Client: A phenylalanine at the very tip of the target chain stands out in this site. The target is a bacterial 2Fe-2S ferredoxin-type domain, and the binder is a 70-residue minibinder.

Target: MSRLTIVSVDGAAVDLDVADGMSVMKAAVNNRVRGIVGECGGGMQCSTCHVYVDEANTIALPPISEDEEEMLEATAAPRTAHSRLSCQLRCSAATDGLLVHAPATQF

Starting binder: HFLRREIEELRREWVRAFNRNMRRMYERFMEENPDADPEAIRRFMELMEREARVHVRRFEREVRRRLAAQ

Backbone model:
Amino acid sequence: MSRLTIVSVDGAAVDLDVADGMSVMKAAVNNRVRGIVGECGGGMQCSTCHVYVDEANTIALPPISEDEEEMLEATAAPRTAHSRLSCQLRCSAATDGLLVHAPATQF
Amino acid sequence: HFLRREIEELRREWVRAFNRNMRRMYERFMEENPDADPEAIRRFMELMEREARVHVRRFEREVRRRLAAQ
Repeated sequence: MSRLTIVSVDGAAVDLDVADGMSVMKAAVNNRVRGIVGECGGGMQCSTCHVYVDEANTIALPPISEDEEEMLEATAAPRTAHSRLSCQLRCSAATDGLLVHAPATQF
Repeated sequence: HFLRREIEELRREWVRAFNRNMRRMYERFMEENPDADPEAIRRFMELMEREARVHVRRFEREVRRRLAAQ
């Protein structure tokens, strides 16, 4: 289990205890967190699981793959240096305390 | 000739999957935005065009990969 915090655009924070191997997107959807859609189910066929990793983050995350780079070009909200597709972020002991922000829109 | 048929099958599968994905995205957009005015719909369609270009690029890359492997 690891702690995941998702902050919505209105500043509300949701703290989740997430099973190892579960993606941030899946955790958000399973807990009905607003602002994360994941329409394609995590196959990088859509951009609707876009999140911003917190600017103060110190957790090592996997490098952005070519497929993720391409799909991040199609996000509705602006891409920044902190943008990831949340389906590509898997929770584990190494990501305990991960903080991400939902964008204002996925459409 | 086997490769040509394989690419034709890939194209048909890609078109079906692409159309299904676009329909789902539109349906989800309307669920999340039931009062979308024409401007919001136009922005959504522009988003779908950006996403479509990604998918076309990926399909073309896969075709090139298969041709190079023969």

Consultant: That is target Phe107, near a cysteine-bearing loop and an acidic helix. All structures and outcomes here are computed, with no experimental check. Each mutant is compared with the incumbent, the best design so far.

Client: Estimate how N21Q, M25K, N33H and R50F together affect binding. Binder Met25 packs against target Glu39, Cys46, Thr48 and Phe107, while Arg50 touches Ala74 and hydrogen-bonds to Thr75's backbone. Asn21 grazes target Gln45, and Asn33 grazes Phe107.

Consultant: They likely impair it greatly. No reliable pose emerges. Burying lysine or losing the backbone bond could be responsible.

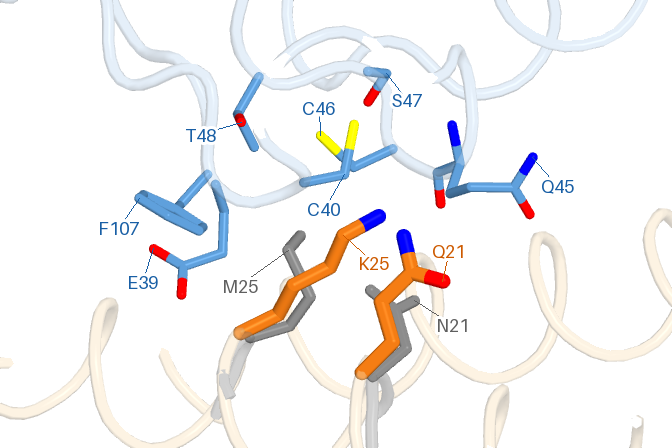
M25K and N21Q overlaid on the incumbent's pose near Glu39, Gln45 and Phe107, with old side chains gray, new ones orange and target residues blue. Only one of the repeated predictions is pictured each time, with dashes for its possible hydrogen bonds; the text goes by what most predictions agree on, which may be fewer bonds.

Client: What happens with R50W and V54K? Arg50 holds target Thr75's backbone, and Val54 rests on Glu70 and Met71.

Consultant: Binding probably deteriorates sharply, and placement is uncertain. Both new side chains are larger and may crowd the target.

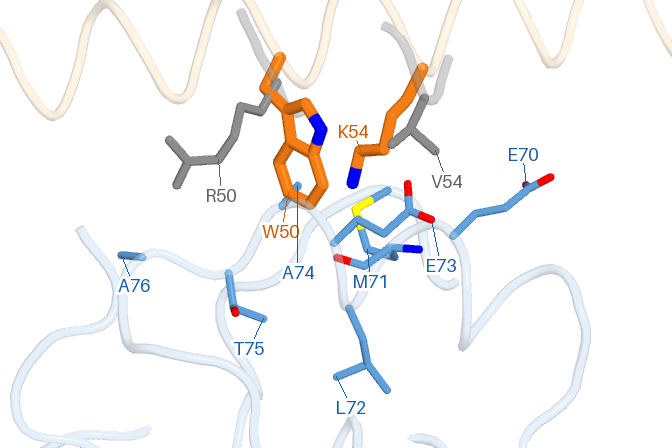
R50W and V54K overlaid on the incumbent's pose near Glu70, Met71 and Thr75.

Client: I can only fund improvements. Does R61E qualify? Arg61 forms salt bridges with target Glu66, Asp67 and Glu70.

Consultant: It doesn't; predicted binding plunges, with no dependable pose. Glutamate presumably turns attraction to that acidic cluster into repulsion.

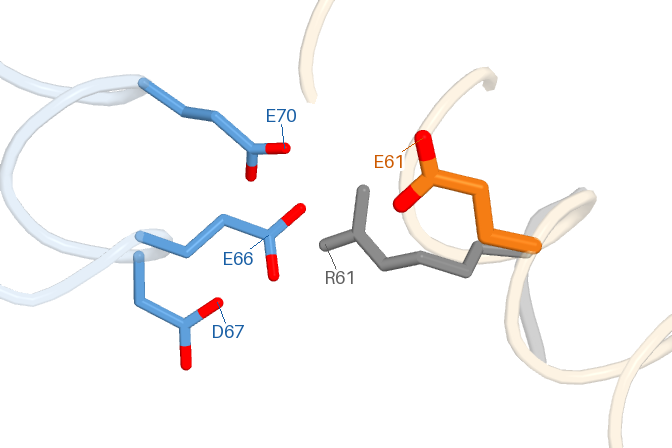
R61E overlaid on the incumbent's pose near Glu66, Asp67 and Glu70.

Client: Do H55N and R61N favour binding? His55 hydrogen-bonds to target Gln45's backbone and side chain, and Arg61 faces the acids.

Consultant: They are predicted to disfavour it, leaving the pose unresolved. Losing Arg61's charge is a plausible cause, though not isolated here.

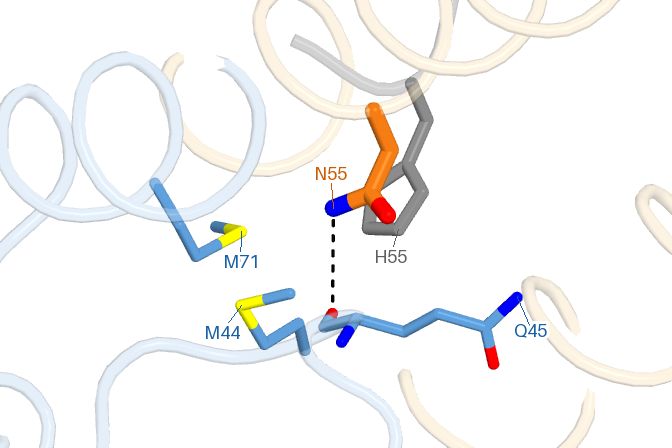
H55N beside target Met44, Gln45 and Met71.

Client: Are F29E and F44L likely to strengthen binding? Both phenylalanines lie against target Phe107.

Consultant: No, they probably weaken it. Docking becomes uncertain, perhaps because glutamate makes a poor neighbour for an aromatic ring.

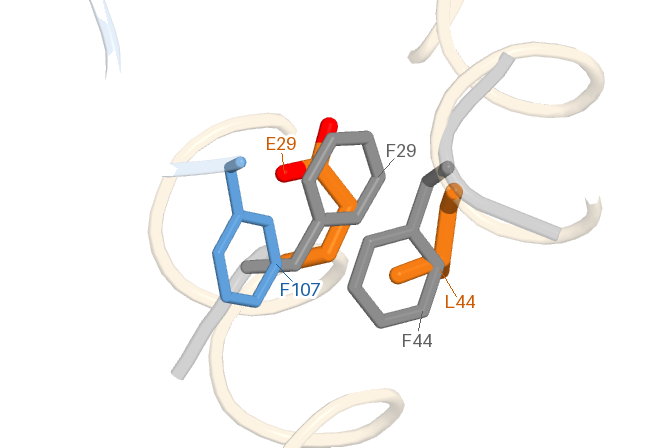
F29E and F44L beside target Phe107.

Client: Does L47K with R58Y match the incumbent? Leu47 contacts target Ala74, Thr75, Ala76 and Phe107. Arg58 bonds to the Met44 and Asp67 backbones and pairs with Glu70.

Consultant: It falls short in the prediction, without a trustworthy pose. Lysine may be too polar for leucine's niche, and tyrosine cannot form the salt bridge.

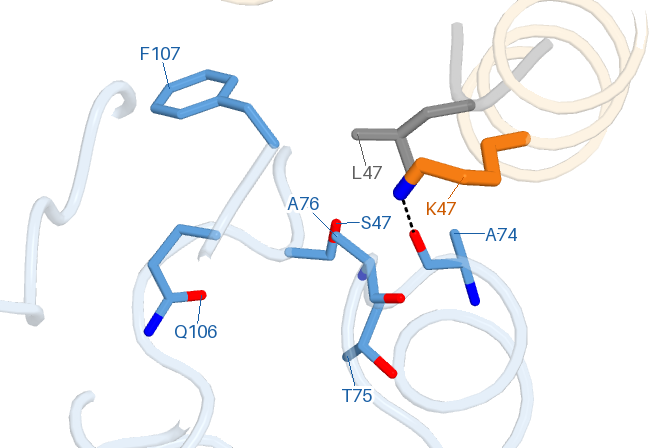
L47K near target Ala74, Thr75, Ala76 and Phe107.

Client: Estimate the effect of R28Q, E32Q, L47Y and H55Y. Arg28 pairs with target Glu39 and touches Val37 and Phe107. Glu32 skims Phe107, Leu47 packs against it, and His55 holds Gln45.

Consultant: Binding is likely much impaired, with no settled arrangement. The lost charge and the bulky tyrosines are all suspects.

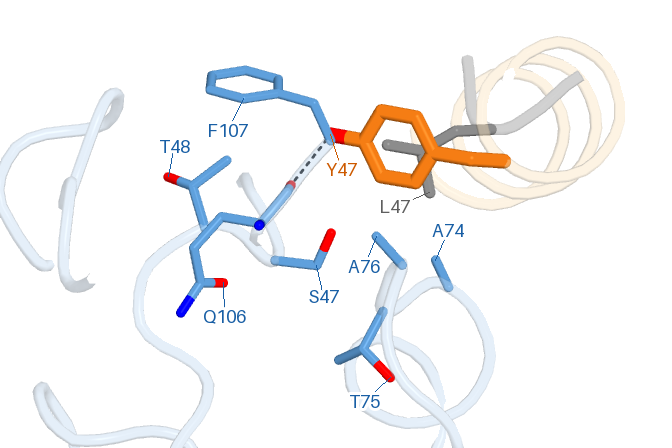
L47Y near target Ala74, Ala76 and Phe107.

Client: What happens with R24E, R50W, E51Q and R58S? Arg24 leans on target Glu39, and Glu51 on Cys46 and Met71. Arg50 and Arg58 bond to the target's backbone.

Consultant: Binding probably deteriorates badly, and the pose is unclear. Shedding arginines plausibly costs attraction to this acidic surface.

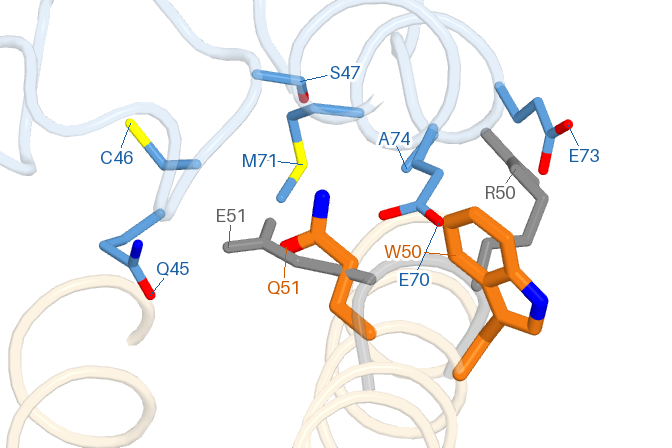
R50W and E51Q overlaid on the incumbent's pose near Cys46, Met71 and Ala74.

Client: Do F29I and N33Y earn a place in my budget? Phe29 packs against target Phe107, which Asn33 only brushes.

Consultant: No; expected binding drops steeply, with no convincing pose. Phe107 may need Phe29's ring, although the tyrosine could also interfere.

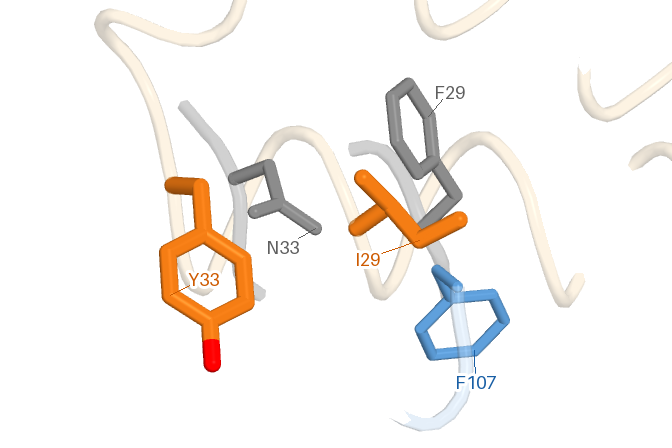
F29I and N33Y overlaid on the incumbent's pose near Phe107.

Client: Comment on E51M. Glu51 sits against target Cys46 and Met71.

Consultant: It favours predicted binding, and this mutant becomes the incumbent. Methionine keeps the same partners, and binder Asn21 gains a hydrogen bond to target Gln45's backbone. An uncharged, flexible chain probably suits these sulfur-bearing neighbours better than a carboxylate, which is costly to bury.

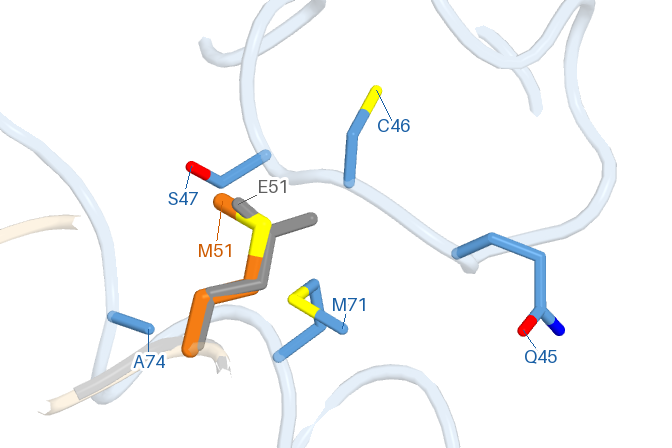
E51M beside target Cys46 and Met71.

Client: Are R50N and M51F likely to strengthen binding? Arg50 now bonds to the backbones of target Glu73 and Thr75, and Met51 touches Cys46 and Met71.

Consultant: No, they probably weaken it greatly. Asn50 keeps only the Ala74 contact, apparently too short for the backbone bonds. Phe51 additionally reaches Gln45, and binder Asn21 loses its bond there, possibly through crowding.

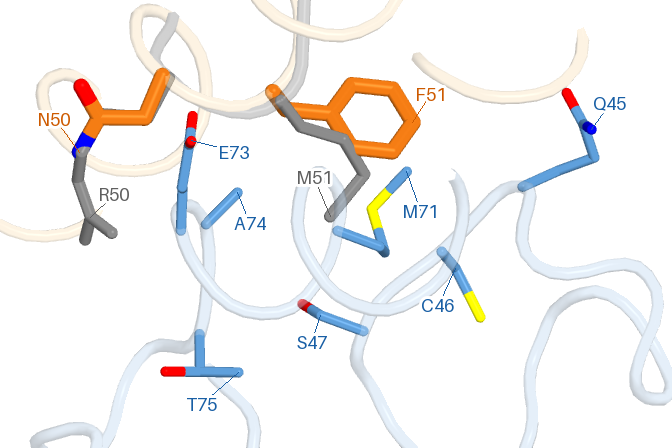
M51F and R50N near target Gln45, Cys46, Met71 and Thr75.

Client: How does R11Y, N21T, M25L and R58L compare with the incumbent? Arg11 has no steady partner, Asn21 bonds to target Gln45, and Met25 touches Glu39, Thr48 and Phe107. Arg58 engages Met44, Asp67 and Glu70.

Consultant: It is predicted to fall far short. Tyr11 stays unengaged, Thr21 merely touches Gln45, Leu25 loses Thr48, and Leu58 packs against Asp67 and Glu70 without bonding. Binder Arg57 and Arg65 gain salt bridges, which seemingly cannot compensate. No single replacement can be blamed.

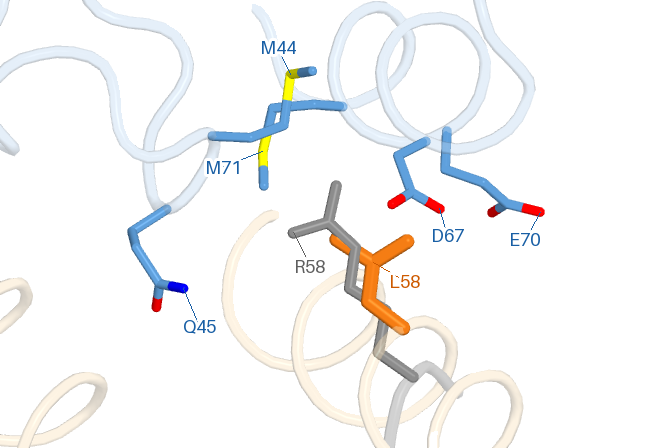
R58L near target Met44, Asp67 and Glu70.

Client: Estimate the effect of W14R, M25L, V54A and R58I. Trp14 has no lasting contact and Val54 rests on target Glu70 and Met71; Met25 and Arg58 are as just described.

Consultant: Binding likely improves, making this the incumbent. Leu25 and Ala54 keep their partners, while Ile58 packs against target Met44, Asp67, Glu70 and Met71. The backbones of binder Arg14 and Phe18 now bond to Gln45, although Asn21 and His55 lose their bonds to its backbone. Smaller side chains may let the helices settle differently, but the credit is shared. Arg58 is evidently dispensable in this combination.

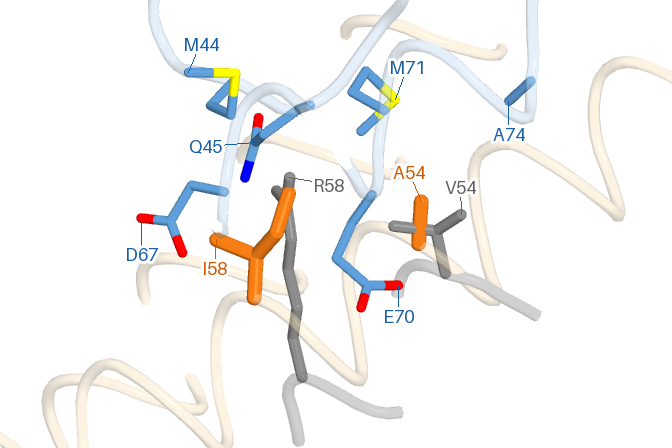
R58I and V54A near target Met44, Asp67, Glu70 and Met71.

Client: What happens with F44I and H55N? Phe44 touches target Phe107, and His55 hydrogen-bonds to Gln45's side chain.

Consultant: Binding probably improves, and both replacements carry forward. Ile44 still meets Phe107, and Asn55 bonds to Gln45's backbone, though binder Ile58 loses Met44 and Met71. The backbone bond may help. H55N's earlier setback could therefore reflect its companion, R61N, or the different background.

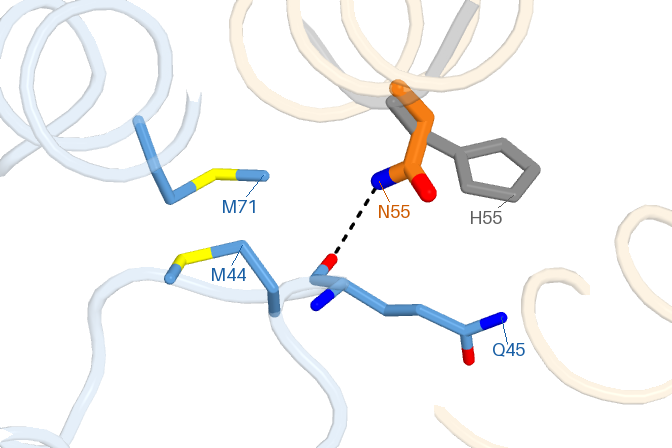
H55N beside target Met44, Gln45 and Met71.

Client: Would R14N with M51Q qualify for funding? Arg14's backbone bonds to target Gln45, and Met51 lies against Cys46 and Met71.

Consultant: It wouldn't; modelled binding goes down. Asn14 adds a bond to Gln45, and Gln51 bonds to Ser47 and Ala74's backbone. However, binder Phe18 and Asn55 lose their backbone-mediated bonds with Gln45. The new bonds may not repay burying a polar amide.

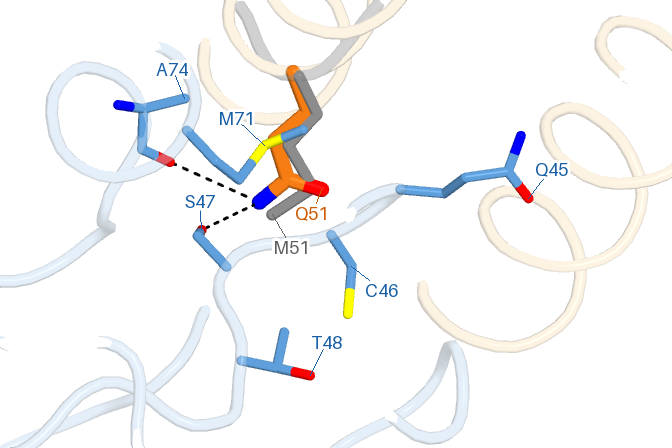
M51Q near target Cys46, Ser47, Met71 and Ala74.

Client: Do N21T and P38L favour or disfavour binding? Asn21 touches target Cys40 and bonds to Gln45, while Pro38 has no stable partner.

Consultant: Neither, by prediction, so the incumbent stays. Thr21 trades the bond for packing against Glu39, Cys40 and Cys46, and Leu38 remains unengaged. Binder Arg14 gains a bond to Met44's backbone, while Leu25 loses Glu39 and Ile44 loses Phe107. These shifts seem to cancel.

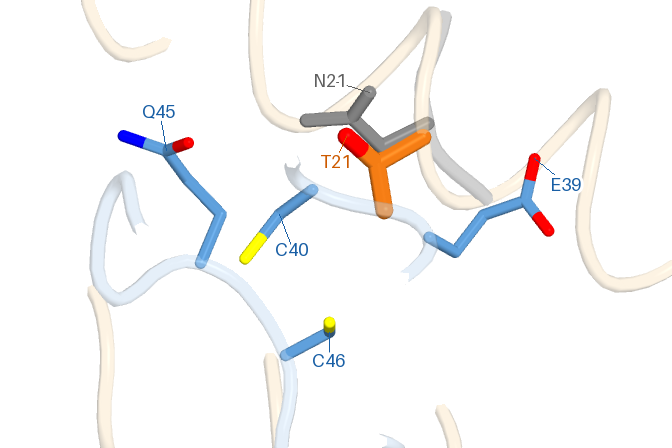
N21T near target Glu39, Cys40, Gln45 and Cys46.

Client: Which design is best overall?

Consultant: The one carrying W14R, M25L, F44I, E51M, V54A, H55N and R58I. It is predicted to bind far better than the start, with a confidently modelled interface.

Final binder: HFLRREIEELRRERVRAFNRNMRRLYERFMEENPDADPEAIRRIMELMERMARANVRIFEREVRRRLAAQ

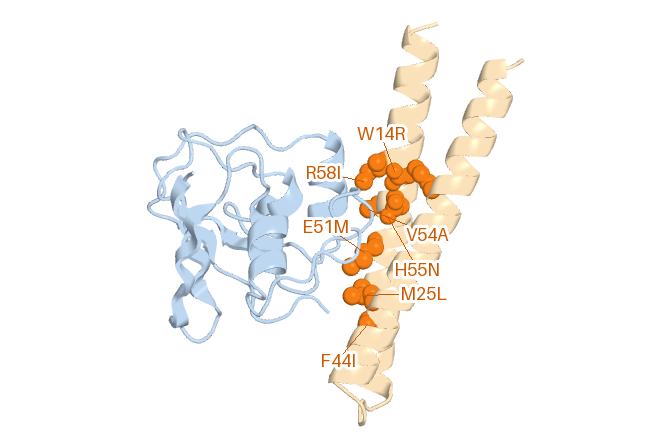
The final complex, with the target pale blue, the binder pale orange and side chains that differ from the start as orange spheres.

Client: What does this target want from a binder?

Consultant: The predictions favour hydrophobic packing flanked by arginines. Binder Leu25, Phe29, Ile44 and Leu47 gather around target Phe107, and Met51 covers Cys46 and Met71. Compact Ala54 and Ile58 fit against the acidic helix, while Asn21, Asn55 and the backbone at 14 and 18 hydrogen-bond to Gln45.

They also favour keeping binder Arg28 for target Glu39, Arg50 for the Glu73 and Thr75 backbones, and Arg57, Arg61 and Arg65 for the acidic helix. The clearest things to avoid are acids at 51 and 61. Replacing Arg50 or Phe29, or putting charge beside Phe107 at 25 or 47, also looks unfavourable, though that evidence comes only from combined replacements.